Changing a minibinder against an indolepyruvate oxidoreductase subunit

The target was indolepyruvate oxidoreductase subunit beta from Candidatus Caldatribacterium, possibly a single domain of it: MKGSMVLCGVGGMGILKASEVIAHLVVQEGLSVRQSEVHGMAQRGGSVVTHLRYGEEVFSPLLFRGEADFMVAFEELEALRYLPYLRRGGTVILNRLTMCPPGFDPSRYPKGIPETLEGAGFTVLAVPATDIALELGDIRVTNSVLLGVLSRVFPVGTERSWEEALQKAFRGKALDLNLEAFRRGRE

The starting binder had 89 residues: QKKKFSLKFFSEEDREILEEKEKDPEGLISFFKEMAKEVKDSDDDELDDEEIFELVEAIFEIVMKYFGDLSPEQINELFSLIVELVRPQ

Predicted complex (target, then binder):
Amino acid sequence: MKGSMVLCGVGGMGILKASEVIAHLVVQEGLSVRQSEVHGMAQRGGSVVTHLRYGEEVFSPLLFRGEADFMVAFEELEALRYLPYLRRGGTVILNRLTMCPPGFDPSRYPKGIPETLEGAGFTVLAVPATDIALELGDIRVTNSVLLGVLSRVFPVGTERSWEEALQKAFRGKALDLNLEAFRRGRE
Amino acid sequence: QKKKFSLKFFSEEDREILEEKEKDPEGLISFFKEMAKEVKDSDDDELDDEEIFELVEAIFEIVMKYFGDLSPEQINELFSLIVELVRPQ
Repeated sequence: MKGSMVLCGVGGMGILKASEVIAHLVVQEGLSVRQSEVHGMAQRGGSVVTHLRYGEEVFSPLLFRGEADFMVAFEELEALRYLPYLRRGGTVILNRLTMCPPGFDPSRYPKGIPETLEGAGFTVLAVPATDIALELGDIRVTNSVLLGVLSRVFPVGTERSWEEALQKAFRGKALDLNLEAFRRGRE
Repeated sequence: QKKKFSLKFFSEEDREILEEKEKDPEGLISFFKEMAKEVKDSDDDELDDEEIFELVEAIFEIVMKYFGDLSPEQINELFSLIVELVRPQ
């Protein structure tokens, strides 16, 4: 088994921690993994992308155009920014969140991005993960909601395997809340 | 007649020239629409990896530079070109 993924969004959203959980999961299932966080070239500031590759033997984390099987996008425009990494018919786990930069008029932020991606032939699993995290009392668990959504379609691991990977990444009350967030995304 | 994008379109000099020639939002949108159409119509139509990411970044920069002058529909048009350039089947 092998594959690749891109995770993208804005800095401070826990993108690297999400990648760490996926890496724990993959290693637990007996596979190799390589990952690399790269700061984006975007003038938007704070754009972050992480490349992740898994399989029996992995020599480099870096992806070429059209190579990713999955995208986990923490923000809708960032999904468009890094879309060239995603293969034809690839799957987007998309947070329904638009983060308008300072000075940008929010009313001009593009609408209908999930629908545009679906119309172009991508499989889109869109979820209001930030809203769910806020309902749970901590915006920082947004990443675990998205991992729950990913776990419905990711070919590696079971629900139990994912929860074990979360246990490696989080401790104490943070763990309890991230497990709850994960289960909410999986529903 | 127009050729595929090359990296020279996205050098600092070429971007400055592009911005000067296409100083209004309609001109910029038309420019990118023509480029996207040429890519889609070409038999030898693969942008290389550097070209596709440079074009995507140019679209983002144009939107950010002119967002006060662009309508929501124009902004959507520009971002929709990204999806067309990826060419999913």

The binder's third and fourth helices lay across a hydrophobic patch formed by the target's L77, L80, L83, P84, F104 and P110, bordered by its R65, R81 and R108. Nothing was measured at the bench; every structure and outcome here was computed. Each candidate was built on the reference, the best design so far, and compared with it.

The first candidate combined E46W, L70E and N76W. Binder E46 had grazed target R65, the backbone of loop residue L70 had hydrogen-bonded to target R108, and N76 had rested on target P110. Predicted binding suffered badly, and no reliable pose emerged. A charge in the loop or a bulky ring against the proline may have been responsible.

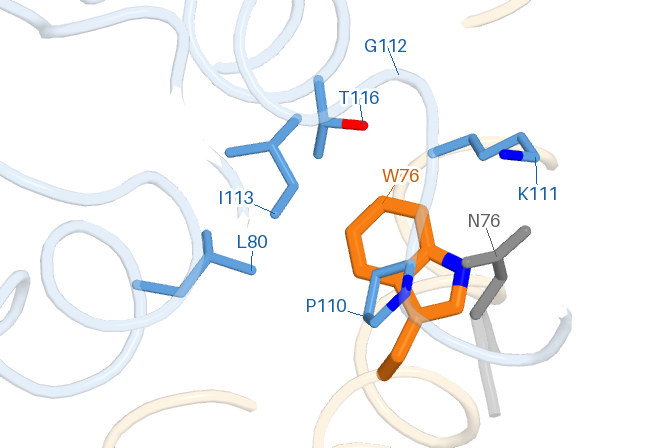
N76W near target P110, K111 and I113, with the old side chain gray, the new one orange and target residues blue. Only one of the repeated predictions is pictured each time, with dashes for its possible hydrogen bonds; the discussion ignores those that don't recur across predictions.

Next came F53R, V56L and G68Y, all in helix 3, where F53 had touched target P84 and Y85, V56 target R81, and G68, just barely, target R108. With these introduced, computed affinity fell sharply and the binder could not be confidently placed. Trading an aromatic ring for a positive charge near the target's arginines was one plausible cause.

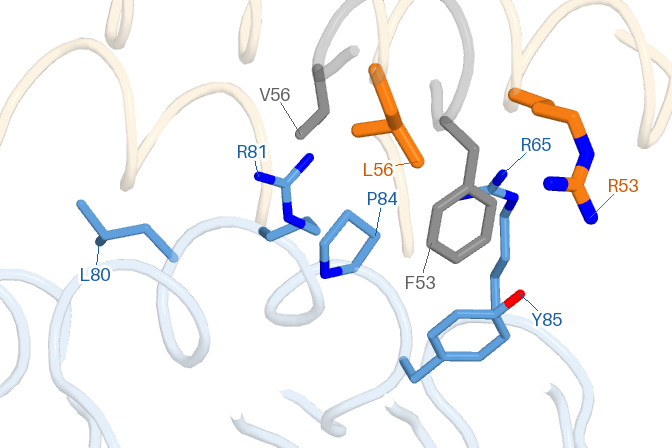
F53R and V56L near target R65, R81, P84 and Y85.

K65Q changed a binder residue with no steady target contact, and V86W a helix 4 valine lying on target L83 and P84. The variant was predicted to gain affinity and became the reference. The tryptophan also reached target G66 and R88 and hydrogen-bonded to the backbone of target L83 and L86, which probably helped. Binder D49 gained a salt bridge to target R88, though some contacts with target R65 were lost.

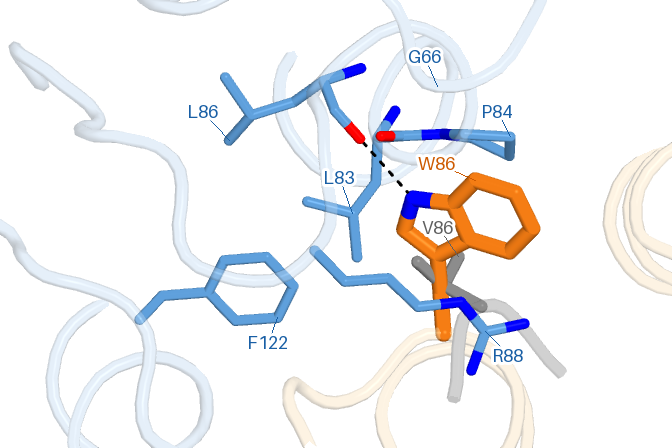
V86W among target G66, L83, P84, L86 and R88.

E50L, F60L and E61L put leucines along helix 3. E50 had leaned on target R65, F60 had covered target L77, L80 and R81, and E61 had formed a salt bridge with that R81. Expected binding was far weaker than the reference's, with no dependable pose. Shrinking a central ring while removing acids beside arginines probably cost both packing and charge pairing.

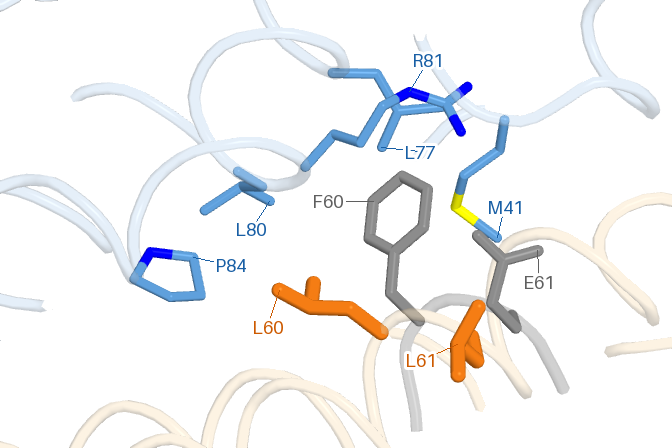
F60L and E61L facing target L77, L80 and R81.

Another candidate joined L70H, I75W and W86Y. Binder L70 and I75 had both engaged target R108, while W86 had occupied the surface around target L83 and P84. Modelled binding suffered heavily, and the complex was too uncertain to interpret. The tryptophan may have crowded the end of helix 4, but no change was tested alone.

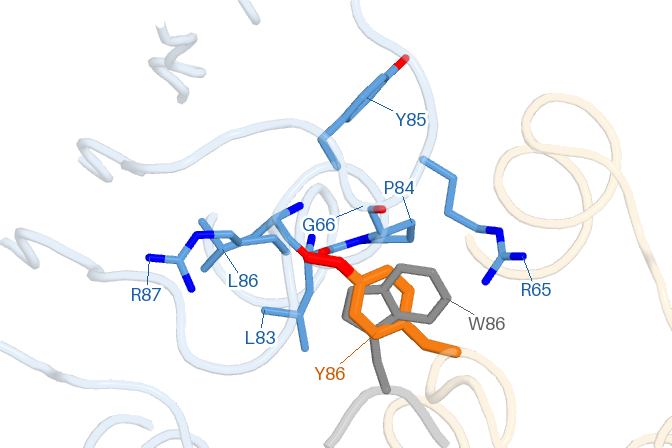
W86Y near target G66, L83 and P84.

P72A, W86L and R87K altered both ends of helix 4, where P72 had touched target R108, W86 the target's L83 patch, and R87 target A120. With these in place, predicted affinity rose, and the candidate became the reference. A72 only brushed the target, L86 still covered target L83 and P84, and the K87 backbone bonded to target R88. Binder E57 also paired with target R65. The tryptophan's hydrogen bonds thus seemed dispensable in this combination.

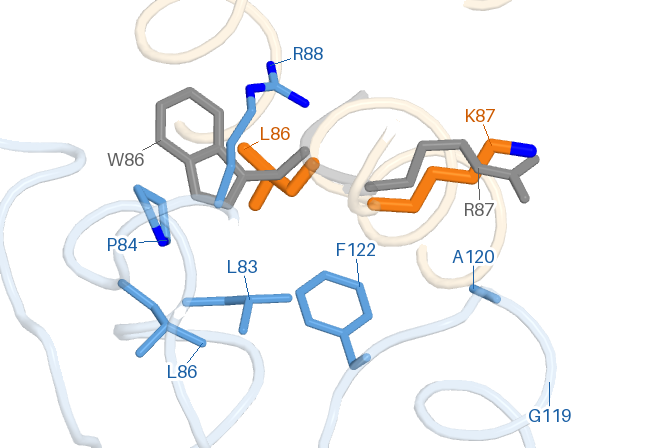
W86L and R87K near target L83, P84, R88 and A120.

K3F replaced a binder lysine with no steady target contact, and P88M a tail proline resting on target G121 and F122. The variant was predicted to lose much of its affinity, and gave no trustworthy pose. Proline's rigidity may have held the tail in place, although K3F could equally have disturbed the fold.

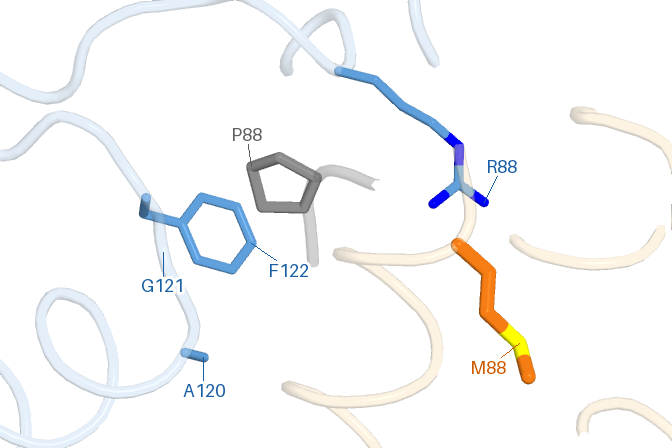
P88M near target R88, G121 and F122, with the variant laid onto the earlier design's pose.

F53Y and L70F followed. Binder F53 had packed against target R65, G66 and P84, and L70 still offered its backbone to target R108. Expected binding was stronger than the reference's, so both were kept. Y53 stayed on target R65 and P84, and F70 retained the backbone bond. Neither added a contact that explained the gain.

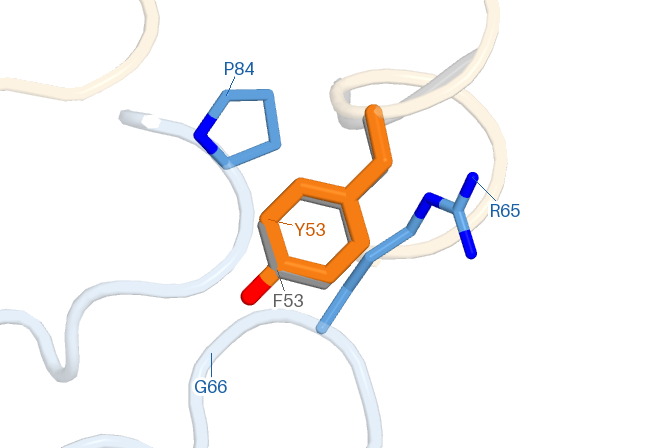
F53Y beside target R65, G66 and P84.

F67V and N76D changed a ring at the end of helix 3 that lay on target F104 and R108, and the asparagine on target P110. Predicted binding suffered greatly. Yet V67 touched the same partners, and D76 hydrogen-bonded to the backbone of target K111. Valine presumably covered less surface, and aspartate may have been poorly suited to the nonpolar proline.

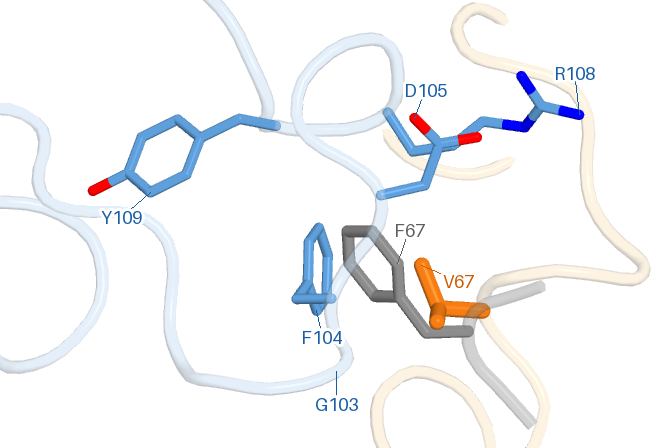
F67V near target F104, D105 and R108.

V39Y lay in helix 2, without steady target contact, and F79L in helix 4, where the ring had spanned target L77, L80 and P110. With the pair introduced, computed affinity held steady, and the reference stood. L79 lost target L77 but kept the other partners, which apparently sufficed.

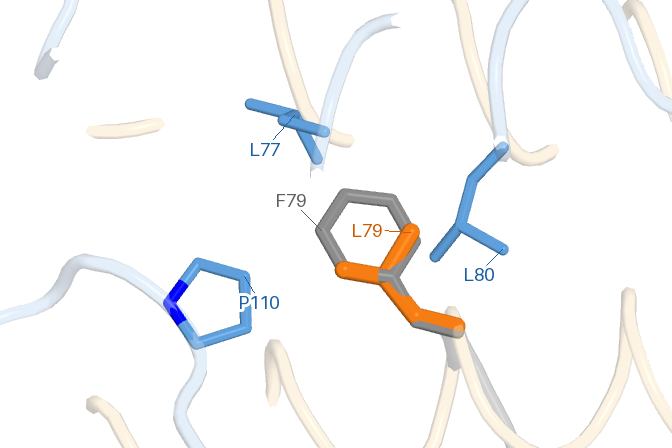
F79L facing target L77, L80 and P110.

F67V and F79L were then combined, removing the rings that had met target F104 and R108 and target L77, L80 and P110. This variant was predicted to lose a great deal of affinity. V67 kept its partners and added a backbone bond to target R108, but L79 again missed target L77, and binder L85 lost its bond to target R88. Since F79L had just been tolerated, suspicion fell on F67V.

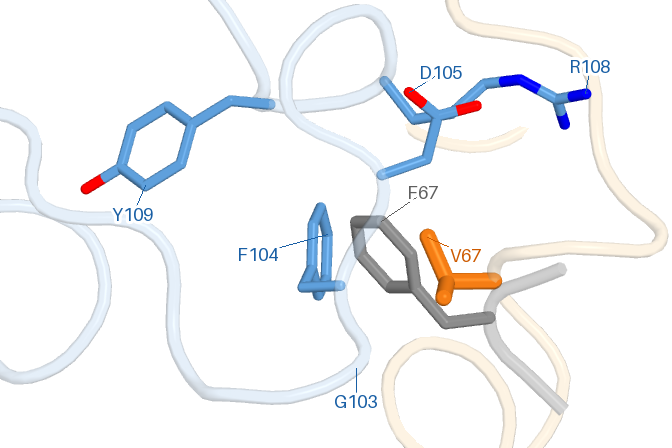
F67V near target F104, R108 and Y109.

A72T and Q89L changed binder residues that had barely reached target S107 and R108, and target R88, respectively. Expected binding was on par with the reference's, and neither was kept. T72 hydrogen-bonded to the backbone of target S107 and L89 lay against target R88, but such peripheral contacts were probably too exposed to matter.

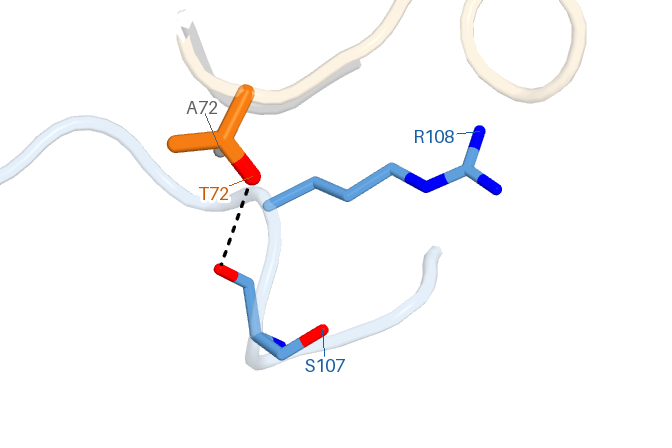
A72T beside target S107 and R108.

D44K, in a binder loop with no steady target contact, was paired with F79L at the target's L77, L80 and P110 patch. Modelled binding was essentially unaffected, and the reference remained. L79 again kept only target L80 and P110, reinforcing the impression that leucine could serve there.

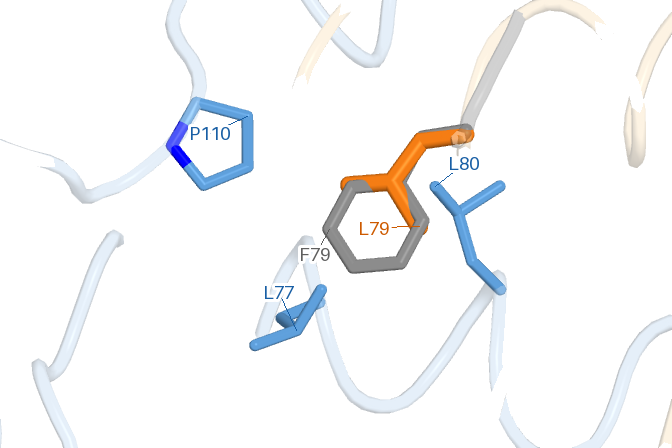
F79L against target L77, L80 and P110.

K37E, F67V and G68D came together. Binder K37 had made no steady target contact, F67 had lain on target F104 and R108, and the G68 backbone had bonded to that arginine. With these introduced, predicted affinity stayed about level, and none was adopted. D68 added a salt bridge to target R108, perhaps offsetting the smaller valine, though K37E might have contributed.

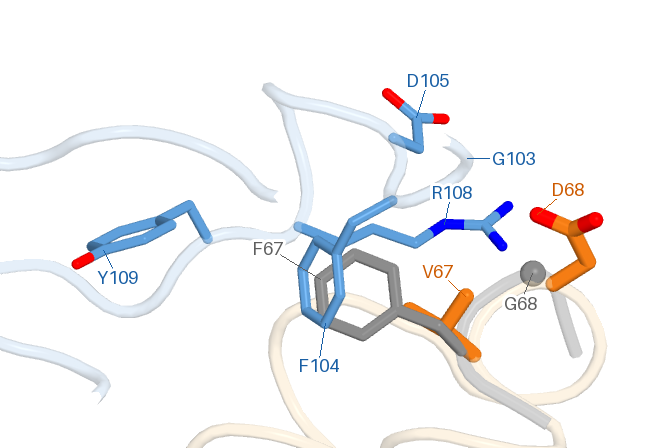
F67V and G68D near target F104, D105 and R108.

G68D was also tried with D69E and N76L. Binder G68 had bonded to target R108, D69 had grazed it, and N76 had sat on target P110. The variant was predicted to gain affinity and became the reference. D68 kept the backbone bond and hydrogen-bonded to the backbone of target D105, despite their like charges, while E69 stayed marginal. L76 offered target P110 a nonpolar partner, and binder F67 now also reached target C100 and Y109. Closer packing probably helped, but the credit could not be divided.

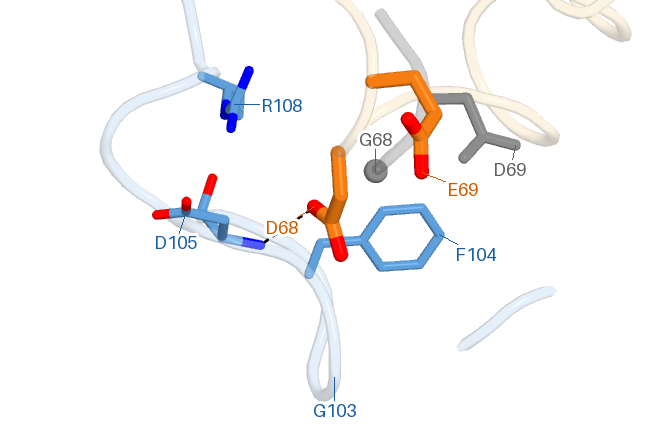
G68D and D69E near target D105 and R108.

F5Y, M64E and F67V were applied to that design. Binder F5 had made no steady target contact, M64 had touched target L77 and F104, and F67 had nestled among target C100, F104, R108 and Y109. Expected binding was far weaker than the reference's, with no credible pose. Putting a charge on a hydrophobic patch while shrinking the neighboring ring was the likely problem.

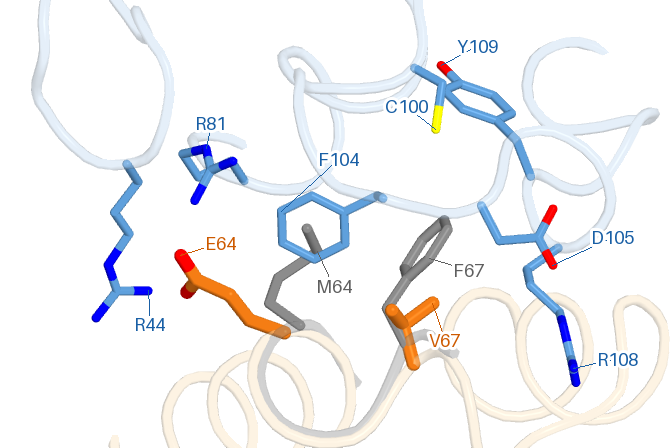
F67V and M64E near target C100, F104, R108 and Y109, with the variant laid onto the earlier design's pose.

The best design carried F53Y, K65Q, G68D, D69E, L70F, P72A, N76L, V86L and R87K. It had a confidently modelled interface and was predicted to bind far better than the start.

Its sequence was: QKKKFSLKFFSEEDREILEEKEKDPEGLISFFKEMAKEVKDSDDDELDDEEIYELVEAIFEIVMQYFDEFSAEQILELFSLIVELLKPQ

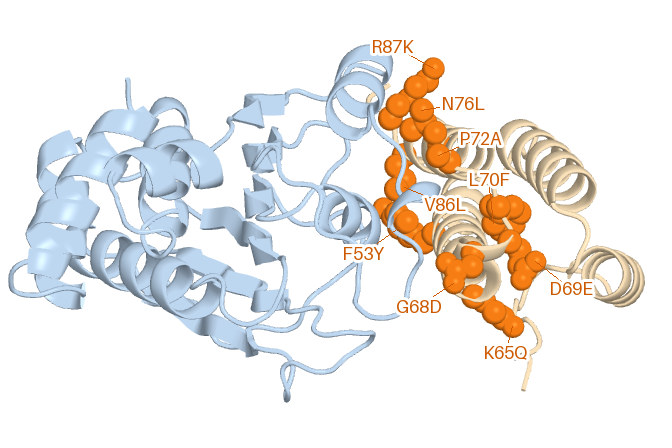
The final complex, with the target pale blue, the binder pale orange and side chains that differ from the start as orange spheres.

Overall, the predictions favored a continuous hydrophobic face: binder F60 and M64 around target L77, phenylalanine or leucine at 79 over target L80, and I75 and L76 on target P110. They favored aromatic rings at binder 53, against target R65 and P84, and at 67, against target F104, where valine held level only alongside G68D and K37E. Leucine at binder 86 covered target L83 and P84, with V83 and P88 beside target F122. At the rim, they favored binder E57 paired with target R65, D68 beside target D105 and R108, and backbone bonds to target R108 and R88.

The changes to avoid, with the caution that all came in combinations, were charges at binder 53, 64, 70 or 76, tryptophan at 75 or 76, loss of P88, and removal of the F60 ring together with the helix 3 acids. Extra hydrogen bonds at the edge did not by themselves signal better predicted binding.